# Strand pairing and side-chain fit on the p23-1 CS domain

An exposed β-sheet edge poses two chemical problems: its backbone needs hydrogen-bond partners, while the adjoining face mixes greasy side chains with polar and charged ones. Here the edge belonged to the CS domain of the Arabidopsis thaliana co-chaperone p23-1, and the binder was a 66-residue minibinder.

Target: SRHPEVKWAETTEKIFLTVVLADTKDTKVNLDPEGVFDFSAKVGPENHVYELKLELADKVNVEESKINIGERSIFCIIEKAEPERWNKLL

Starting binder: SREELREMLQEEFDWFIDIIDEYGESDDEEFIIHFVFNGVEYTLTGTRAEIRASAEELIAEILANN

Folding the sequences together gives this model.
Amino acid sequence: SRHPEVKWAETTEKIFLTVVLADTKDTKVNLDPEGVFDFSAKVGPENHVYELKLELADKVNVEESKINIGERSIFCIIEKAEPERWNKLL
Amino acid sequence: SREELREMLQEEFDWFIDIIDEYGESDDEEFIIHFVFNGVEYTLTGTRAEIRASAEELIAEILANN
């Protein structure tokens, strides 16, 4: 499988994570409280598979987090379980 | 090409600026932007204005070295 590019930013309370992948199909996104972010999708007529698994730096609040699957990317607003600066994504 | 690289970098930082504009609570709120180019991690920290200025400087530096 292929690995999509990711971009991210943070505030004290949130992580903004974008998976740079356009026109995805069969898109699956999972986030658990321990900070495991699991992504898979298919792209194009040949159904090329893209996968990504990230073990984030700290615990998250899944219930308050939001995932948006868009045409040009998958955008996630991940709430930190403890509001503090991570300074690293993983 | 250099012109294509400039455009790509500008679009990258415009994306971060859009996040700050949409989710910033005040002009004084600080964001931390994490950017990777050619395997090198860059971090920009500050308010919207500070990050915008730093991004312009970083783009110019990357273009000068590539």

All structures and outcomes were computed, so every effect on binding is a prediction.

In the starting model, binder Ile32 and His34, on the first strand, paired with the backbone of target Glu10 and Trp8. The binder's first helix laid Trp15 against target Lys7 and Thr18, and Ile19 and Tyr23 against target Phe16 and Phe75. Each candidate made one or more swaps in the baseline, the best binder up to that point.

## 1. p.Thr45Tyr

The swap p.Thr45Tyr, on the second strand, was predicted to be neutral and was not kept. Binder Thr45 had only grazed target Arg85, and the larger tyrosine found no lasting partner. A salt bridge appeared elsewhere, between binder Glu11 and target Arg72, without evident benefit.

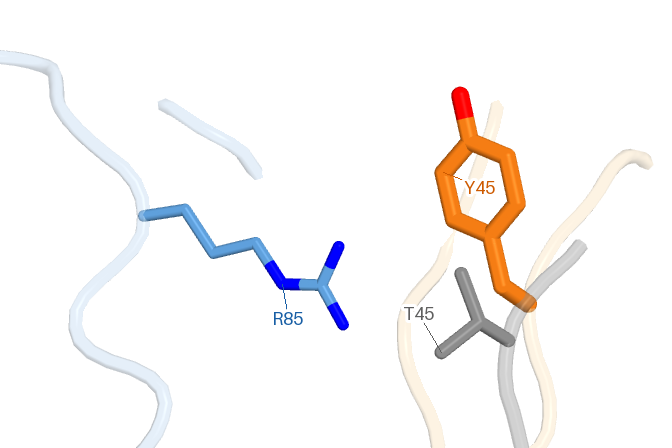
The p.Thr45Tyr swap near target Arg85, with the old side chain gray, the new one orange and target residues blue. These views use one predicted model apiece and draw its polar contacts as dashes; the text goes by what most predictions agree on, which may be fewer bonds.

## 2. p.Trp15Glu

With p.Trp15Glu, in the first helix, the design was predicted to bind worse. Binder Trp15 had rested on target Lys7 and Thr18, whereas the glutamate variant could not be placed reliably. A possible charge pair with the lysine apparently could not replace the ring's packing.

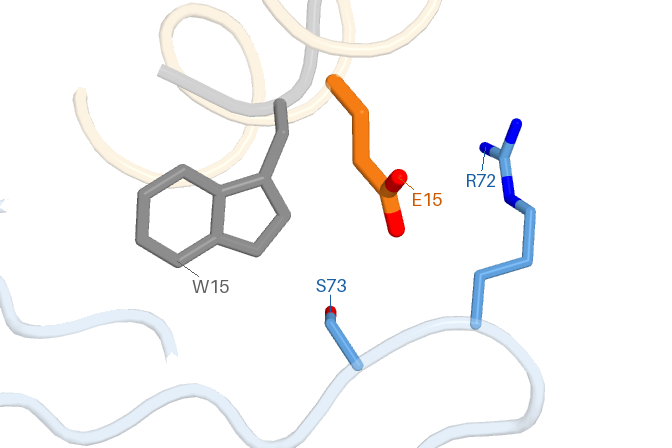
The p.Trp15Glu swap with target Arg72 and Ser73, the old binder superposed on the new pose.

## 3. p.Ile19Tyr/p.Glu29Ala/p.Ile32Asn/p.Ile33Trp

The candidate p.Ile19Tyr/p.Glu29Ala/p.Ile32Asn/p.Ile33Trp came out behind in the prediction. Binder Ile19 had covered target Phe16 and Phe75, and binder Ile32 had lain against target Glu10 and Arg85; the other two positions hardly reached the target. No dependable binding mode remained. Disturbing two hydrophobic contacts was a plausible cause, though no single swap could be blamed.

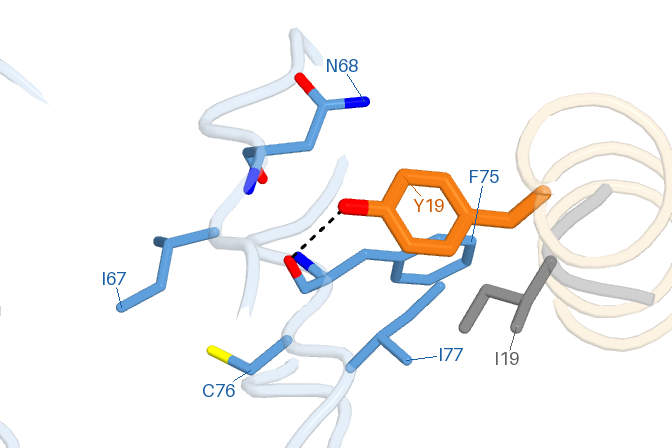
The p.Ile19Tyr swap with target Ile67, Asn68, Phe75, Cys76 and Ile77, the old binder superposed on the new pose.

## 4. p.Phe31Trp

The modelled interface improved with p.Phe31Trp, which entered the baseline. On the binder's first strand, Phe31 had touched target Thr11 and Phe16; tryptophan kept both and reached Ala9. The broader ring probably covered the sheet more fully, outweighing binder His34's lost contacts with target Glu10 and Asn87.

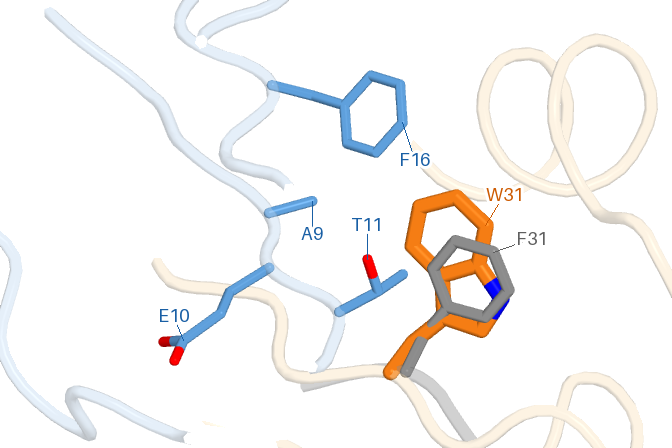
The p.Phe31Trp swap beside target Ala9, Glu10, Thr11 and Phe16.

## 5. p.Tyr23Met/p.Glu30Asp/p.Trp31His/p.Ile32Asn

A predicted loss followed p.Tyr23Met/p.Glu30Asp/p.Trp31His/p.Ile32Asn. Binder Met23 gave up the tyrosine's packing against target Phe16, Phe75 and Ile77, the shorter Asp30 lost a salt bridge to target Arg85, and His31 retained only target Thr11. Binder Asn32 hydrogen-bonded to target Glu10 and Asn87, but the binder shifted, and the new polar bonds seemingly did not repay the lost packing.

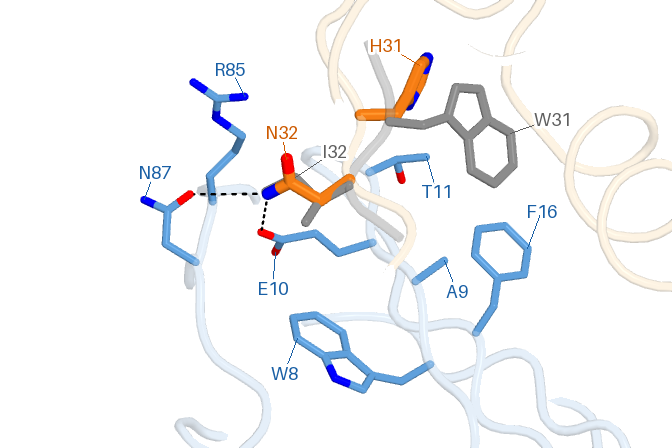
The p.Ile32Asn and p.Trp31His swaps among target Trp8, Glu10, Thr11, Phe16, Arg85 and Asn87.

## 6. p.His34Gly

The prediction was essentially unchanged by p.His34Gly, and the baseline stood. Glycine lost the histidine's side-chain contacts with target Trp8 but preserved the backbone hydrogen bond, suggesting that this strand position worked mainly through its main chain.

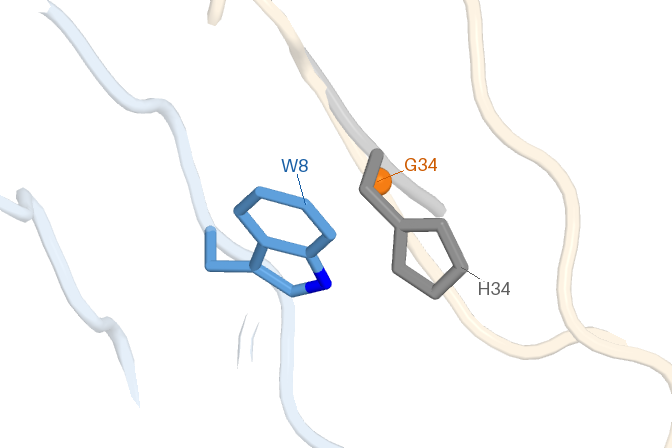
The p.His34Gly swap next to target Trp8.

## 7. p.Tyr23Leu

The helix swap p.Tyr23Leu was predicted to be strongly deleterious. Binder Tyr23 had spanned target Phe16, Phe75 and Ile77, and with leucine the model found no trustworthy placement. A shorter, branched side chain probably could not stand in for a flat ring on this patch.

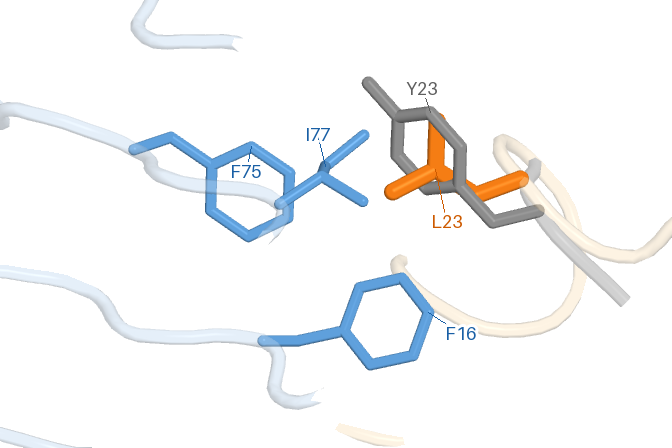
The p.Tyr23Leu swap with target Phe16, Phe75 and Ile77.

## 8. p.Trp15His

A large predicted gain came from p.Trp15His, which was carried forward. Histidine preserved the tryptophan's packing against target Lys7 and Thr18 and added a hydrogen bond to Thr18, while binder Phe16 gained contact with target Trp8. A compact ring with polar nitrogens appeared to suit this partly polar surface.

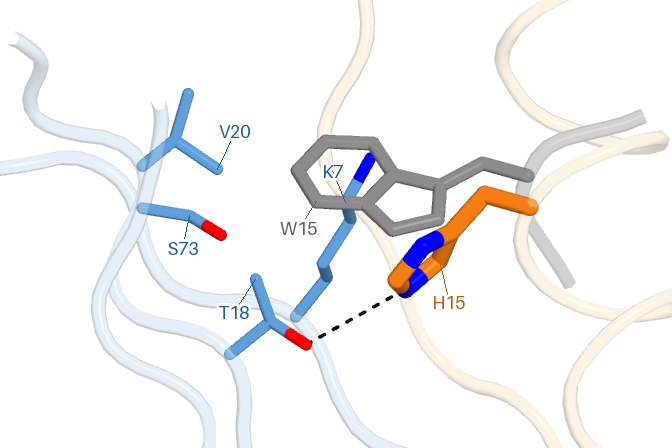
The p.Trp15His swap among target Lys7, Thr18, Val20 and Ser73.

## 9. p.Tyr23Met

With p.Tyr23Met, the modelled interface deteriorated sharply. Methionine still touched target Phe16, Phe75 and Ile77, so those contacts did not explain the drop. Ring shape may have mattered, as may the lost packing of binder Trp31 on target Ala9 and binder Ile32 on target Trp8.

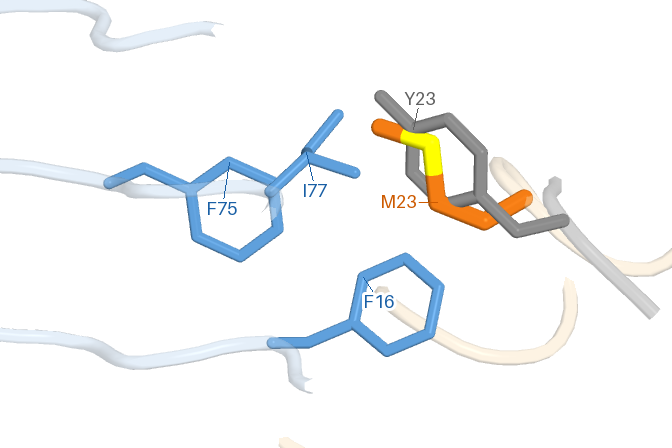
The p.Tyr23Met swap against target Phe16, Phe75 and Ile77.

## 10. p.His15Tyr/p.Ile32Val/p.His34Asn/p.Val36Pro

The combination p.His15Tyr/p.Ile32Val/p.His34Asn/p.Val36Pro came out level in the prediction and was set aside. Binder Tyr15 reproduced the histidine's packing and its hydrogen bond to target Thr18. Binder Val32 and Asn34 maintained the strand pairing, and Pro36 settled against target Glu5, while binder Tyr23 lost target Phe75. Small gains and losses may have cancelled.

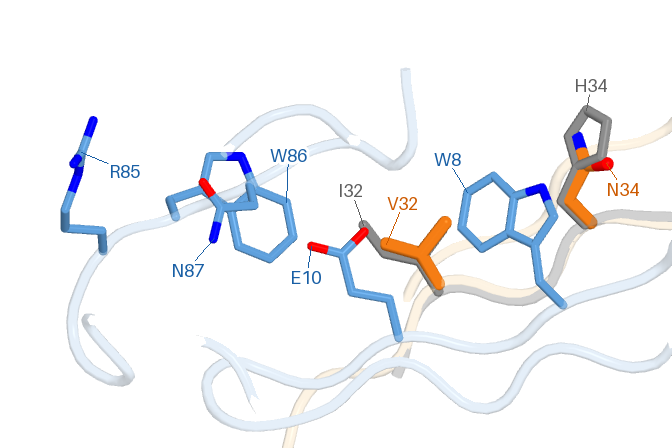
The p.Ile32Val and p.His34Asn swaps with target Trp8, Glu10, Arg85, Trp86 and Asn87.

## 11. p.Ile33Leu

No clear predicted change accompanied p.Ile33Leu, so isoleucine stayed. Both isomers lay against target Ala9 from the binder's first strand. A new salt bridge from binder Glu41 to target Lys88 brought no evident advantage.

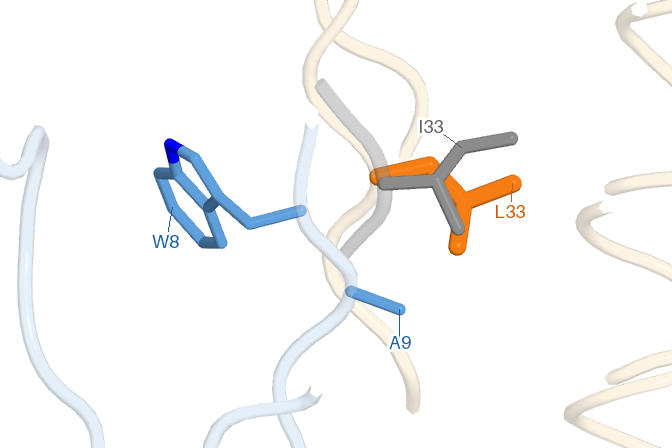
The p.Ile33Leu swap beside target Trp8 and Ala9.

## 12. p.Glu12Ser

The p.Glu12Ser candidate was predicted to bind worse. In the binder helix, Glu12 had packed against target Lys7 and formed a salt bridge with it; serine offered only a hydrogen bond. That charge pair was probably worth more than relief from the nearby negative charge of target Glu5.

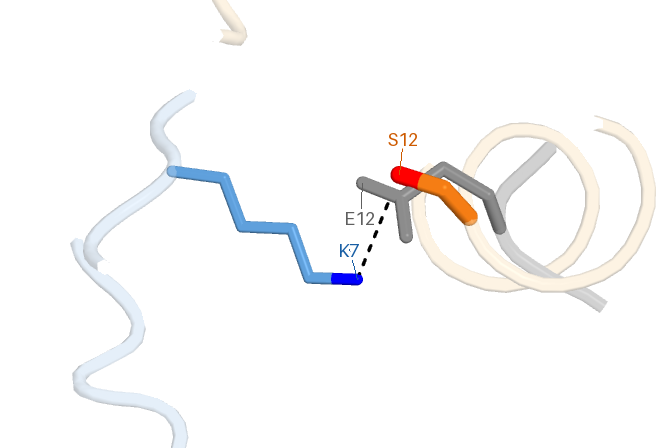
The p.Glu12Ser swap facing target Lys7.

## 13. p.His34Ser

The swap p.His34Ser was predicted to be neutral and was not adopted. Serine kept the backbone bond and packing with target Trp8 and added another hydrogen bond to it. As with glycine, side-chain identity seemed to matter little here.

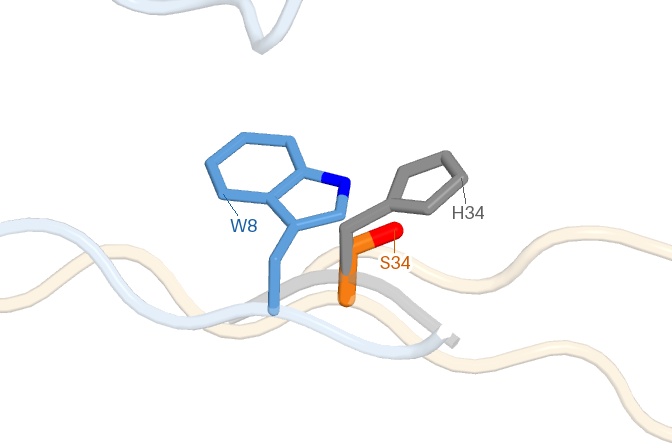
The p.His34Ser swap alongside target Trp8.

## 14. p.Glu25Lys/p.Ile32Val/p.His34Gly/p.Val36Pro

The candidate p.Glu25Lys/p.Ile32Val/p.His34Gly/p.Val36Pro came out slightly ahead in the prediction and became the baseline. In a binder loop, Lys25 turned a like-charge encounter with target Glu13 into a salt bridge. Binder Val32 and Gly34 held the strand pairing with less side-chain contact, and Pro36 rested on target Glu5, which valine had only brushed. The charge reversal was an attractive explanation, but it was not tested alone.

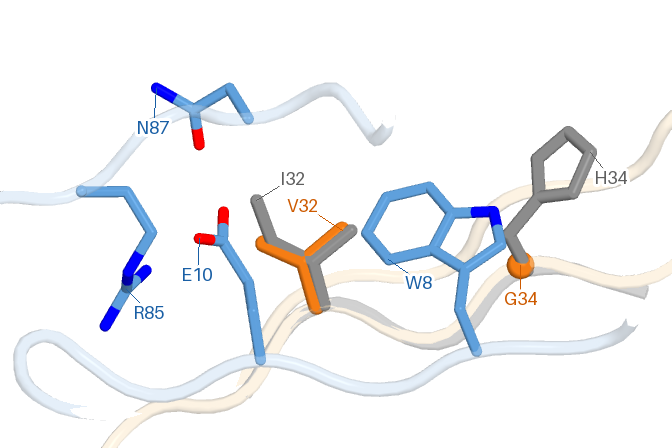
The p.Ile32Val and p.His34Gly swaps with target Trp8, Glu10, Arg85 and Asn87.

## 15. p.Phe37Asp

Introducing p.Phe37Asp produced a predicted loss. Neither residue at this first-strand position made steady contact with the target, so the interface offered no explanation. Aspartate is a poor strand former and may have unsettled the binder's own fold.

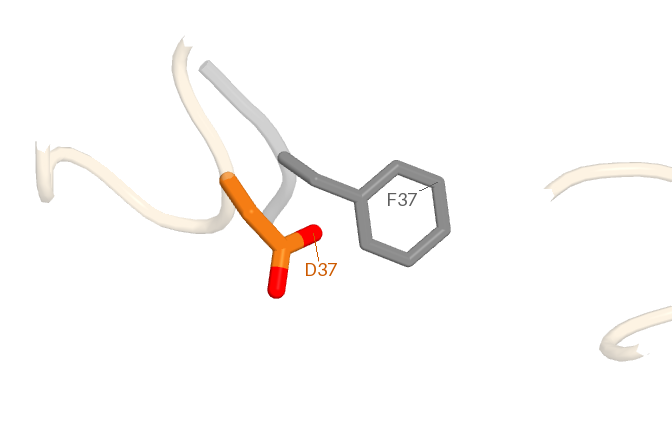
The p.Phe37Asp swap, with no target residue near enough to draw.

## 16. p.Lys25Glu/p.Trp31Phe/p.Val32Ile/p.Gly34His

The modelled interface deteriorated greatly under p.Lys25Glu/p.Trp31Phe/p.Val32Ile/p.Gly34His, which restored four starting residues. Binder Glu25 paired with target Lys14 in place of the bridge to Glu13, Phe31 lost target Ala9, and Ile32 and His34 lost, respectively, packing and backbone pairing with target Trp8. The binder shifted, also breaking its salt bridge to target Lys7 and hydrogen bond to Thr18. The result fitted the earlier preference for Trp31 without isolating it.

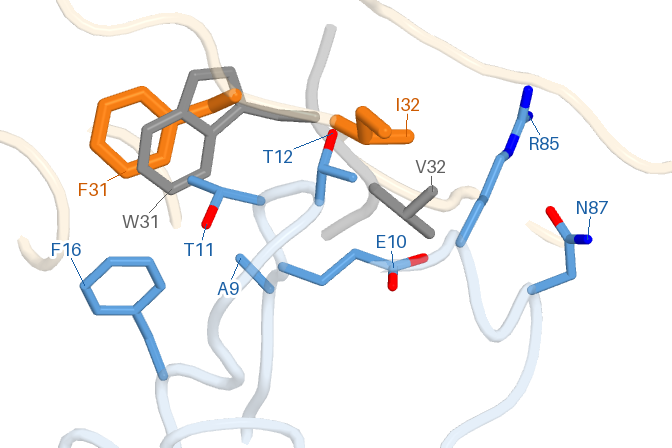
The p.Val32Ile and p.Trp31Phe swaps among target Ala9, Glu10, Thr11, Phe16 and Arg85.

## 17. p.Asn38Arg

With p.Asn38Arg, predicted binding stayed about the same, and the baseline was retained. Neither side chain at this binder loop position engaged the target steadily, so the added charge presumably had no partner there.

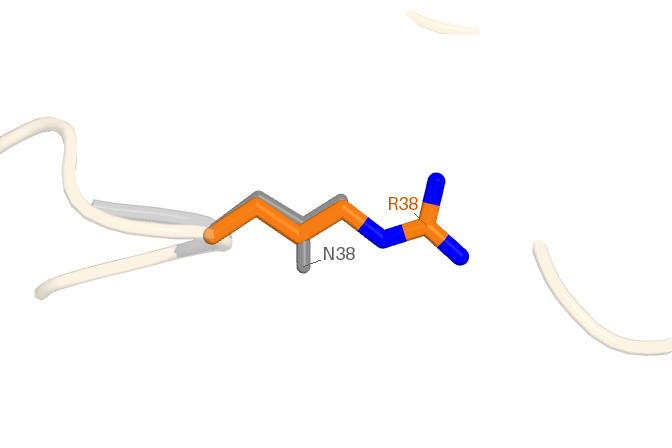
The p.Asn38Arg swap, with no target residue within drawing range.

## 18. p.Gly34His

Restoring histidine alone, p.Gly34His, left the prediction level, and glycine stayed. Binder His34 kept the backbone bond to target Trp8 and regained packing against it. This swap by itself was therefore unlikely to explain the sixteenth candidate's loss.

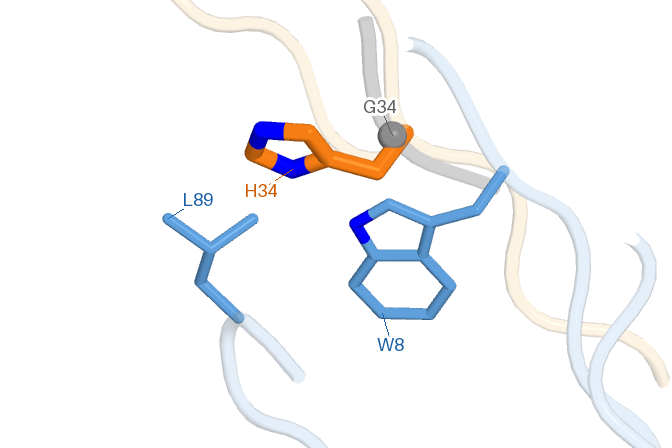
The p.Gly34His swap near target Trp8 and Leu89.

## 19. p.Leu5Met/p.Glu12Asn/p.Phe16Leu/p.Thr45Ser

The set p.Leu5Met/p.Glu12Asn/p.Phe16Leu/p.Thr45Ser was predicted to be neutral and was not kept. Binder Asn12 exchanged the salt bridge with target Lys7 for a hydrogen bond and packing. Binder Leu16 held target Trp8 but lost Lys7 and Ala9, while binder positions 5 and 45 remained peripheral. The salt bridge thus seemed replaceable in this setting, perhaps because asparagine, unlike serine, also lay against the lysine.

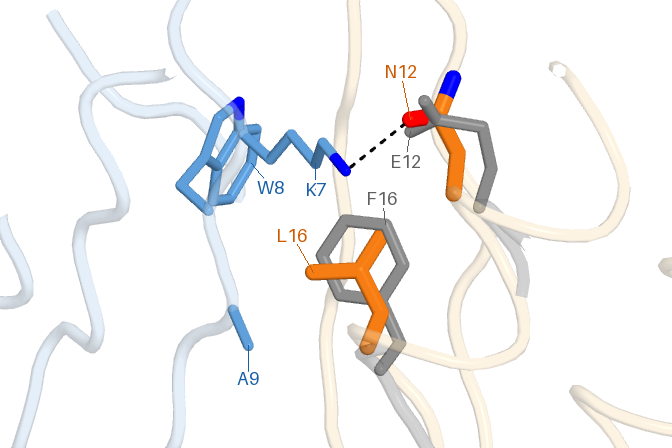
The p.Phe16Leu and p.Glu12Asn swaps with target Lys7, Trp8 and Ala9.

## The best design and what the target wants

The fourteenth candidate was the best overall. It carried p.Trp15His/p.Glu25Lys/p.Phe31Trp/p.Ile32Val/p.His34Gly/p.Val36Pro, had a confidently modelled interface and was predicted to bind far better than the start.

Final binder: SREELREMLQEEFDHFIDIIDEYGKSDDEEWVIGFPFNGVEYTLTGTRAEIRASAEELIAEILANN

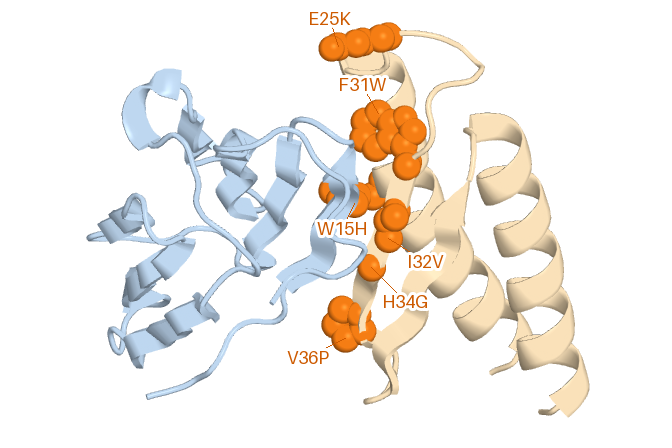
The final complex, with the target pale blue, the binder pale orange and side chains that differ from the start as orange spheres.

The predictions favored a binder strand paired with target Glu10 and Trp8 through positions 32 and 34. Position 32 accepted isoleucine or valine, and position 34 tolerated glycine, serine or histidine. On the sheet face they favored binder Trp31 over target Ala9, Thr11 and Phe16, and binder Tyr23, beside Ile19, on the patch formed by target Phe16, Phe75 and Ile77. Binder position 15 did best with a ring able to hydrogen-bond to target Thr18, with histidine the best supported.

At the margins, the models favored glutamate over serine at binder position 12, opposite target Lys7, and more tentatively lysine at 25, opposite target Glu13. They argued against leucine or methionine at binder position 23, glutamate at 15, and aspartate in place of Phe37, even though that residue made no steady contact with the target.